The target is translation initiation factor 6 from the archaeon Pyrobaculum aerophilum. Its site is a largely hydrophobic surface of loops and helices, edged by polar and charged side chains.

Target sequence: MFDITPIRVFGTSSIGVFIATNNTVTFIPPDVPEKIDDAVRNTLRTSVARFTVARSPLLGIFTVVNDNGVLLPPLVLEEEVRLFKALGLNVDIINTKYTAISNLILAGNKVALVSPLLEPSARKVVADVLGVEVIVDTIAGNPLVGALAVLNSRGLLVAPEATDDDLKKLSEYFKVRVDVGTVNRGKSFLRGGIVVNDNGALVGDETAGPELMRMQQVLG

Starting minibinder, 63 residues: MKKITYEYLKGLSPEELEELFEEIKGDPEVTRSDLITFAAVAAERIDSGDFDFSPFIELFQRR

Here is the predicted structure of the unmutated complex.
Amino acid sequence: MFDITPIRVFGTSSIGVFIATNNTVTFIPPDVPEKIDDAVRNTLRTSVARFTVARSPLLGIFTVVNDNGVLLPPLVLEEEVRLFKALGLNVDIINTKYTAISNLILAGNKVALVSPLLEPSARKVVADVLGVEVIVDTIAGNPLVGALAVLNSRGLLVAPEATDDDLKKLSEYFKVRVDVGTVNRGKSFLRGGIVVNDNGALVGDETAGPELMRMQQVLG
Amino acid sequence: MKKITYEYLKGLSPEELEELFEEIKGDPEVTRSDLITFAAVAAERIDSGDFDFSPFIELFQRR
């Protein structure tokens, strides 16, 4: 059963800015209400880690997470790295000039699509920490591949700007069904509106019924 | 001071957002909640993928 639960965090439907998940743990900011913890446990069916990155609540954009590991940006504090490591995942800092690293990396458990913007020297830490093969490409000519799509073990939902050729490439890369969709009433920033694993998804509460149906068809 | 809301910020161009950020950096009335709202709008701008969040990190670390 794949559950989809609409939520709002800090007064915004851009929940993926603040929340990151895999199939065992979900990272949330320490100052969100306990109802968010309940939504995580009931929908994503993971434990909850109330962490920060650089003492900020921007966990969704500052982390890249899969079932094997967590990549952290250079501005992360040493004490925060220790907390991530204590969970037993592979953890390392990615050697990049960029801060919003989640926009540059679309990670599954076996393959990650990595933006051409990311320094080639960073590709090894991506592969090693996340346990993935790295493929470098754009989506619809856009280098922000991590912002434009979300995936789990069954499917990949991608922004509607993606062409049929993009859908074919993504299907070949990730070996899952691929289709287009939007979130939060027509937005292409799927990472920002959807927090998904194999058990369910949290979505921004502006998301319309047809958008939810598409998410269920692709990711459910 | 004008209330910093998500809807207001969504209507701003990238240049207007940067100008507004420079104004709020020194304003003692700006709250942590205001900074969170600003960061959410900035993160939604997928055409600004090289947006530098370091100034937000510094402000969050002070508050």

The binder engages mainly through helices 3 and 4. Helix 3 lies against target F10, V17, F18, P57 and L58, with salt bridges to target D31 and K187. Helix 4 sets binder F53 among target L58, I61, F62 and A100. Nothing here is measured experimentally: structures and binding effects alike are computational predictions.

## Mutant 1: S48E

Binder S48, in helix 3, makes no lasting contact with the target. The predicted grip of the S48E variant tightens, and it becomes the best design so far. The glutamate has no stable partner either, but binder I46 gains contact with target A147. The benefit may be indirect, since glutamate favors a helix more than serine does.

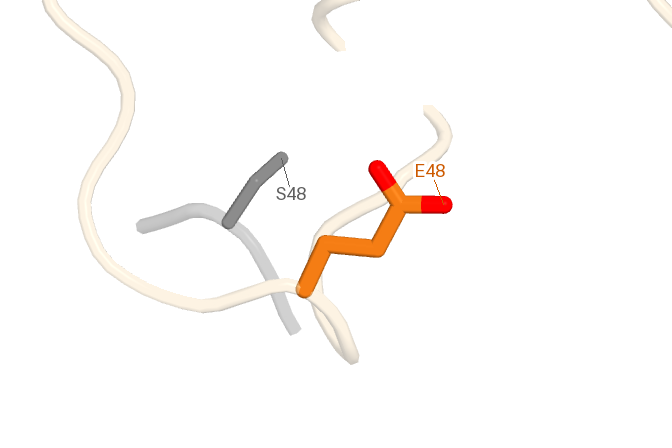
S48E is shown with the old side chain gray and the new one orange; target residues, otherwise blue, are too distant to draw. Each close-up shows one of several predicted models, with close polar atoms joined by dashes; the text follows the consensus of the predictions, so the two can differ.

## Mutant 2: A39Q

Binder A39, in helix 3, rests against target L58. Taken on its own, A39Q appears to strongly disfavor predicted binding, and it is dropped. The mutant cannot be placed reliably on the target. A long polar side chain probably fits poorly against this hydrophobic surface.

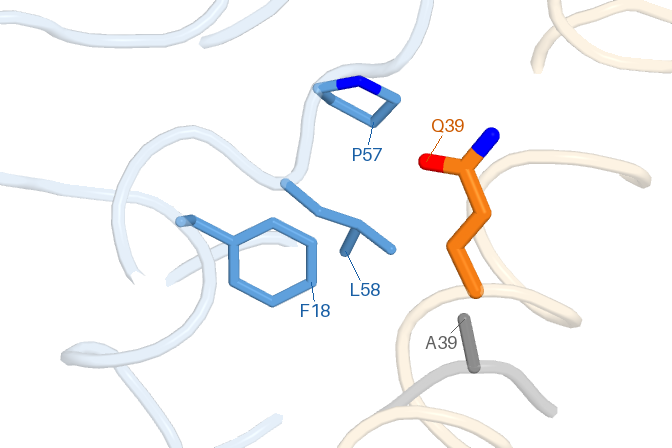
A39Q is shown with target F18, P57 and L58.

## Mutant 3: P55N

Here P55N is examined, at a helix 4 position with no consistent target contact. Predicted binding is diminished by it, so proline stays. The asparagine also finds no partner. Elsewhere, binder Y6 trades target T12 for a hydrogen bond to target K187, and binder A40 loses target F18. These scattered changes do not clearly explain the loss.

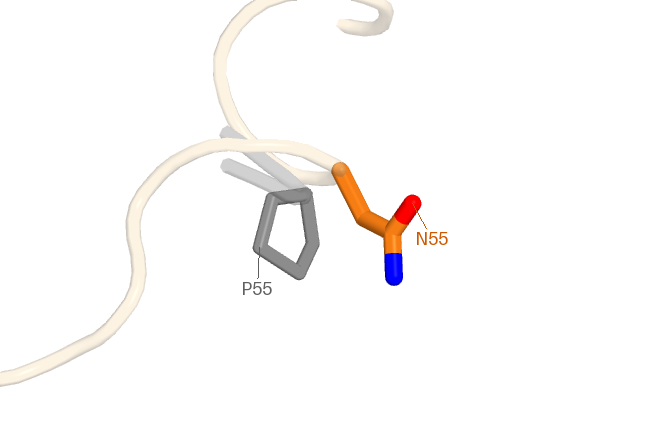
P55N is shown with no target residue near enough to draw.

## Mutant 4: I46V, F60M, Q61P

Binder I46, in helix 3, touches target L144, A147 and F189. In helix 4, F60 lies on target S56 and P57, and Q61 on target R55. The modelled grip of the triple variant loosens, and it is set aside. No dependable binding arrangement emerges. Proline may disrupt helix 4, but its effect cannot be separated from the others.

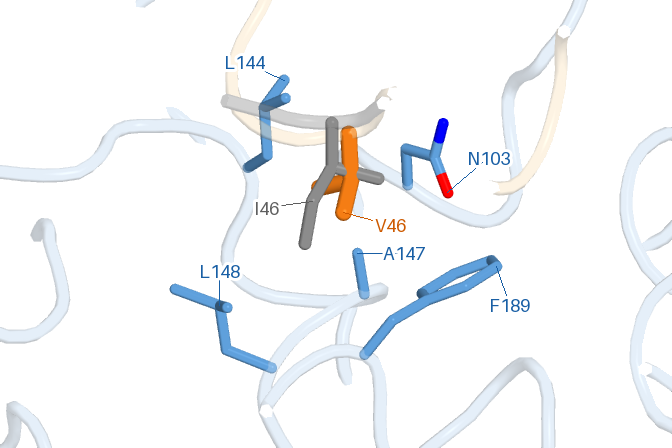
I46V is shown with target N103, L144, A147, L148 and F189.

## Mutant 5: I46V

This mutation alone shortens binder I46, which meets target L144, A147 and F189. Taken on its own, I46V appears roughly binding-neutral in the prediction, and isoleucine is retained. Valine loses target L144 but still reaches A147 and F189, which seems sufficient in this arrangement. The previous loss therefore probably involves the helix 4 mutations.

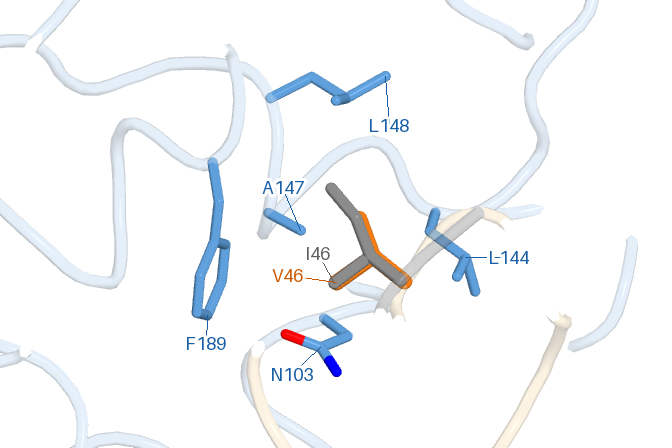
I46V is shown beside target N103, L144, A147, L148 and F189.

## Mutant 6: E44W

Here E44W is examined, replacing a helix 3 glutamate that touches and hydrogen-bonds to target S14. Computed binding is greatly diminished, and the mutation is rejected. The binder's placement becomes uncertain. Tryptophan probably brings too much bulk while removing an acid suited to this polar spot.

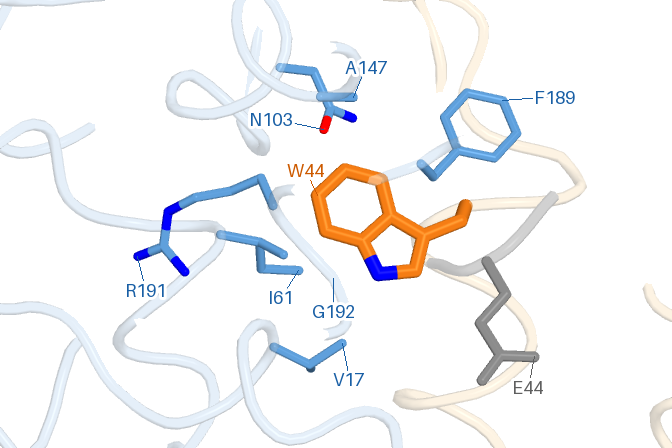
E44W is shown with target residues including V17, I61, N103 and F189.

## Mutant 7: A43G, F60L, Q61I

Binder A43, in helix 3, sits against target V17, while binder F60 and Q61 cover the target loop from R55 to P57. The predicted grip of this variant loosens, so none of its mutations is kept. Its contacts cannot be assigned with confidence. Glycine could weaken helix 3 and remove packing, though no single mutation can be blamed.

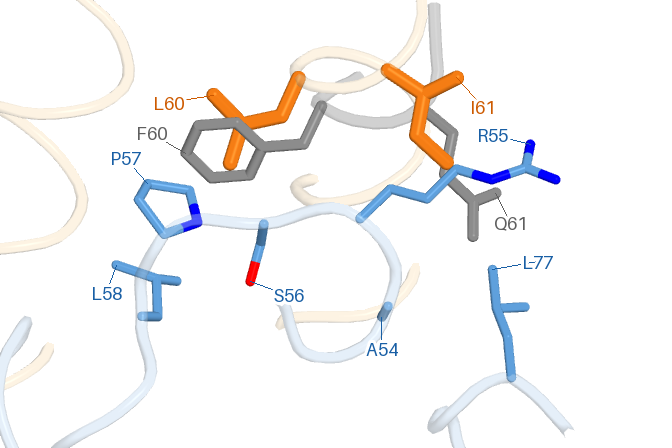
F60L and Q61I are shown with target A54 through L58 and L77.

## Mutant 8: S54Y

Binder S54, in helix 4, only grazes target L75 and T99. Taken on its own, S54Y appears to disfavor modelled binding, and serine stays. Tyrosine does settle against both residues, but binder I36 loses target F18 and P57, and binder I46 loses target A147. Despite some gains elsewhere, accommodating the ring seems to cost more useful packing along helix 3.

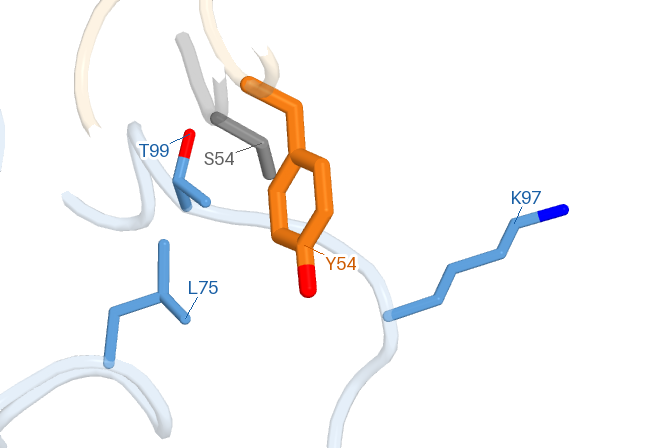
S54Y is shown with target L75, K97 and T99.

## Mutant 9: F60I

Here F60I is examined, removing the helix 4 ring that lies on target S56 and P57. Predicted binding is enhanced by it, and it joins S48E in the best design so far. Isoleucine only brushes target S56. However, binder F56 now meets target L58, binder Y6 hydrogen-bonds to target S13, and binder K10 forms a salt bridge with target E206. The smaller side chain may let the binder settle better overall, although binder R32 loses its salt bridge to target D31.

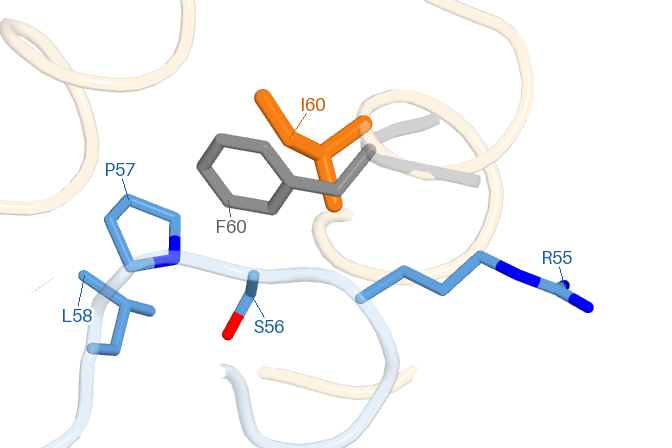
F60I is shown with target R55, S56, P57 and L58.

## Mutant 10: A43W

Binder A43 now touches target V17 and I61. The computed grip of the A43W variant loosens sharply, so alanine remains. Tryptophan keeps those partners, reaches target A147, F189, R191 and G192, and hydrogen-bonds to target N103. Meanwhile binder A40 loses target T12, and binder E44 loses packing against target S14 and F189. The ring may wedge helix 3 out of place, a reminder that extra contacts need not mean a better fit.

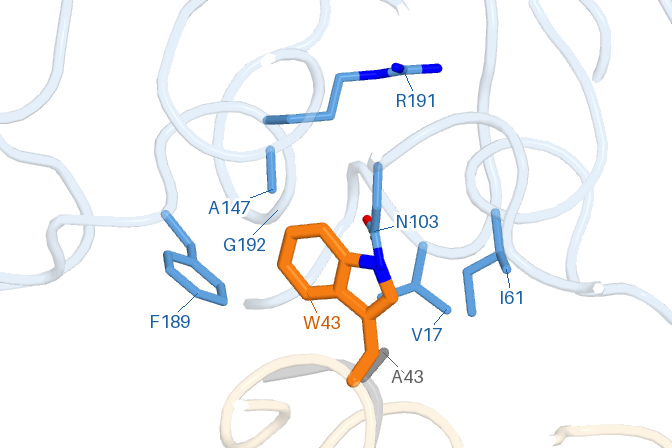
A43W is shown with target V17, I61, N103, A147, F189, R191 and G192.

## Mutant 11: A40T

Binder A40, in helix 3, nestles against target T12 and F18. Taken on its own, A40T appears to disfavor predicted binding and is not kept. Threonine holds target T12 but loses F18, and the helix 1 links to target T12, S13 and E206 disappear. Its branched, polar side chain probably suits this close helical contact less well than a methyl group.

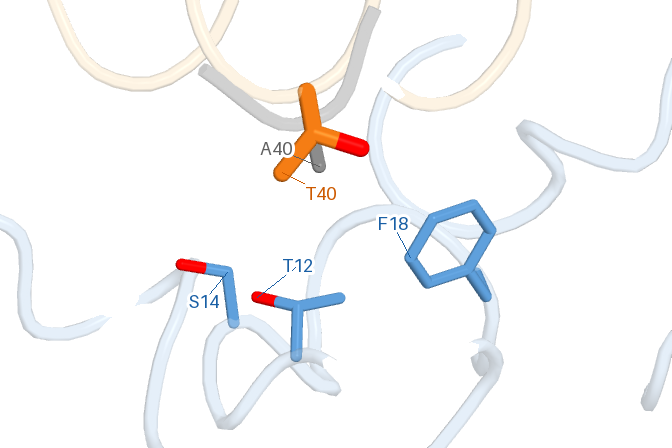
A40T is shown with target T12, S14 and F18.

## Mutant 12: E44D, D47I, S54K

Here E44D, D47I and S54K are examined together. Binder E44 hydrogen-bonds to target S14 and touches F189, binder D47 in helix 3 has no regular partner, and binder S54 skims target L75 and T99. Predicted binding is enhanced, making this the best design so far.

The binder shifts on the target. Its D44 keeps the hydrogen bond to target S14 and forms a salt bridge with K187. Binder I47 lies against target A147, F189, R191 and G192, with a backbone hydrogen bond to N103, while binder K54 makes no lasting contact. Binder R32 regains its salt bridge to target D31. Replacing an unpaired acid with a hydrophobic side chain plausibly helps, but no mutant isolates that contribution.

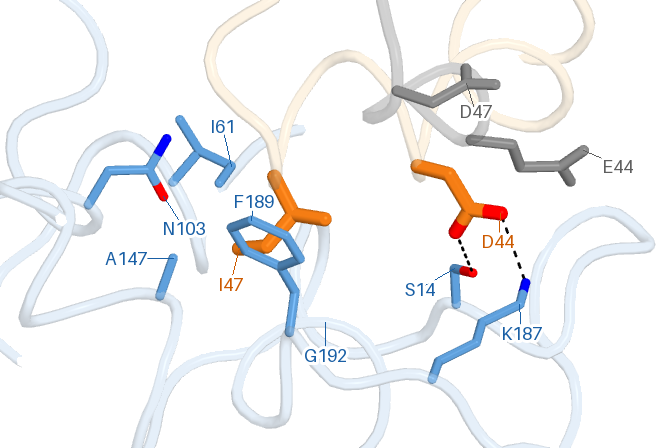
D47I and E44D are shown with target residues including S14, N103, A147, K187 and F189, with the old binder laid onto the new pose.

## Mutant 13: A39Q, D44E, Q61K

Binder A39 now rests on target F18, binder D44 engages target S14 and K187, and binder Q61 meets target R55 through packing and a backbone hydrogen bond. The modelled grip of this variant loosens greatly, and it is discarded. No trustworthy complex is obtained. A39Q was already damaging alone and may be so again, while lysine near target R55 could add charge repulsion.

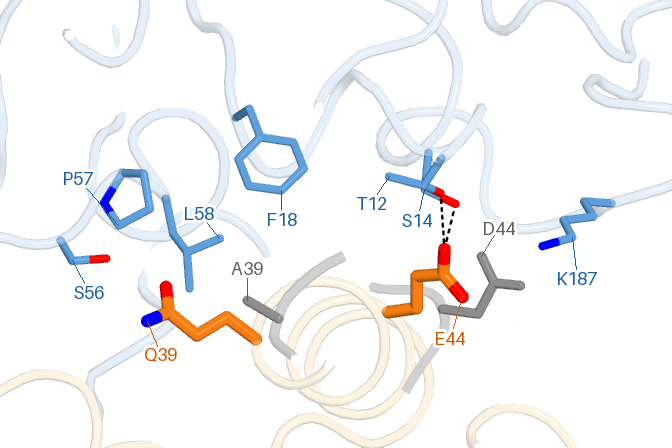
D44E and A39Q are shown with target residues including S14, F18, L58 and K187.

## Mutant 14: I46V

In the best design so far, binder I46 lies against target V17, L58 and I61, with a backbone hydrogen bond to target N103. Taken on its own, I46V appears to strongly disfavor computed binding, and isoleucine stays. The mutant has no well-defined position on the target. This mutation was roughly neutral in mutant 5, but the shifted binder gives I46 different partners and probably depends more on its extra carbon.

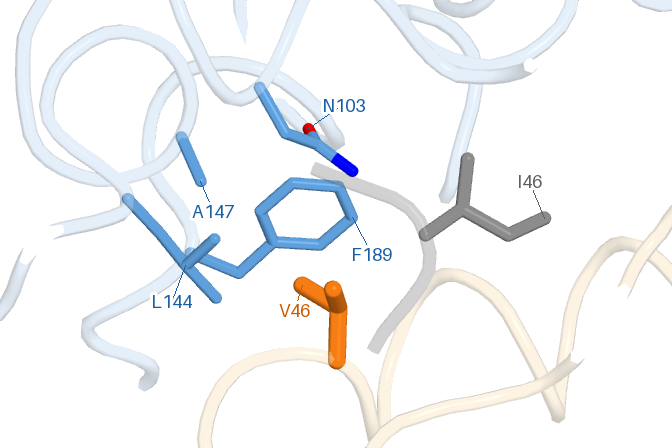
I46V is shown with target N103, L144, A147 and F189, with the old binder overlaid on the new pose.

## Mutant 15: A43M, Q61I, R63Y

Here A43M, Q61I and R63Y are examined. Binder A43 touches target V17, binder Q61 engages target R55, and the binder's terminal R63 just reaches that same arginine. Predicted binding is severely diminished, and none of the mutations is adopted. The complex is too uncertain to read contacts from. Crowding by methionine would agree with the A43W result, but the other mutations may contribute.

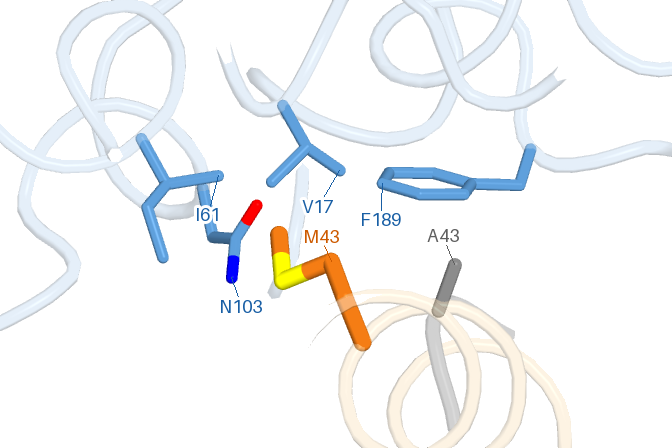
A43M is shown with target V17, I61, N103 and F189, with the old binder superimposed on the new pose.

## What the predictions favor

The best design overall is mutant 12, which carries E44D, D47I, S48E, S54K and F60I. Its predicted binding is far better than the starting design's, and its interface is modelled with moderate confidence.

Final sequence: MKKITYEYLKGLSPEELEELFEEIKGDPEVTRSDLITFAAVAADRIIEGDFDFKPFIELIQRR

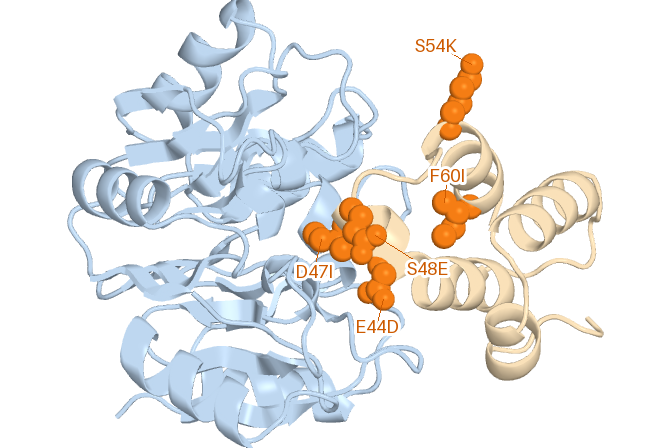
The final complex is shown with the target pale blue, the binder pale orange and the side chains that differ from the start as orange spheres.

The predictions favor a helix 3 that lies close to the target, with alanines at binder positions 39, 40 and 43 facing target F10, T12, V17 and F18. Larger hydrophobic side chains flank them: binder I36 against target F10 and P57, binder I46 against target V17, L58 and I61, and binder I47 against target A147 and F189. At the polar edges, an acid at binder position 44 suits target S14 and K187, and binder R32 pairs with target D31. Support for binder D44 and I47 comes from a combined mutant.

On helix 4, binder F53, F56 and I57 cover the patch around target L58, I61 and F62. Like binder R32 and I36, they are never mutated, so their importance is inferred from contacts. Isoleucine is favored over phenylalanine at binder position 60. Binder Q61 is prudent to keep against target R55, although its replacements appear only alongside other mutations. Binder E48 and P55 are favored over the alternatives tried, despite lacking stable contacts when tested.

The predictions argue against enlarging the helix 3 alanines, placing large aromatic side chains at binder positions 44 or 54, and shortening binder I46 once it faces target V17, L58 and I61.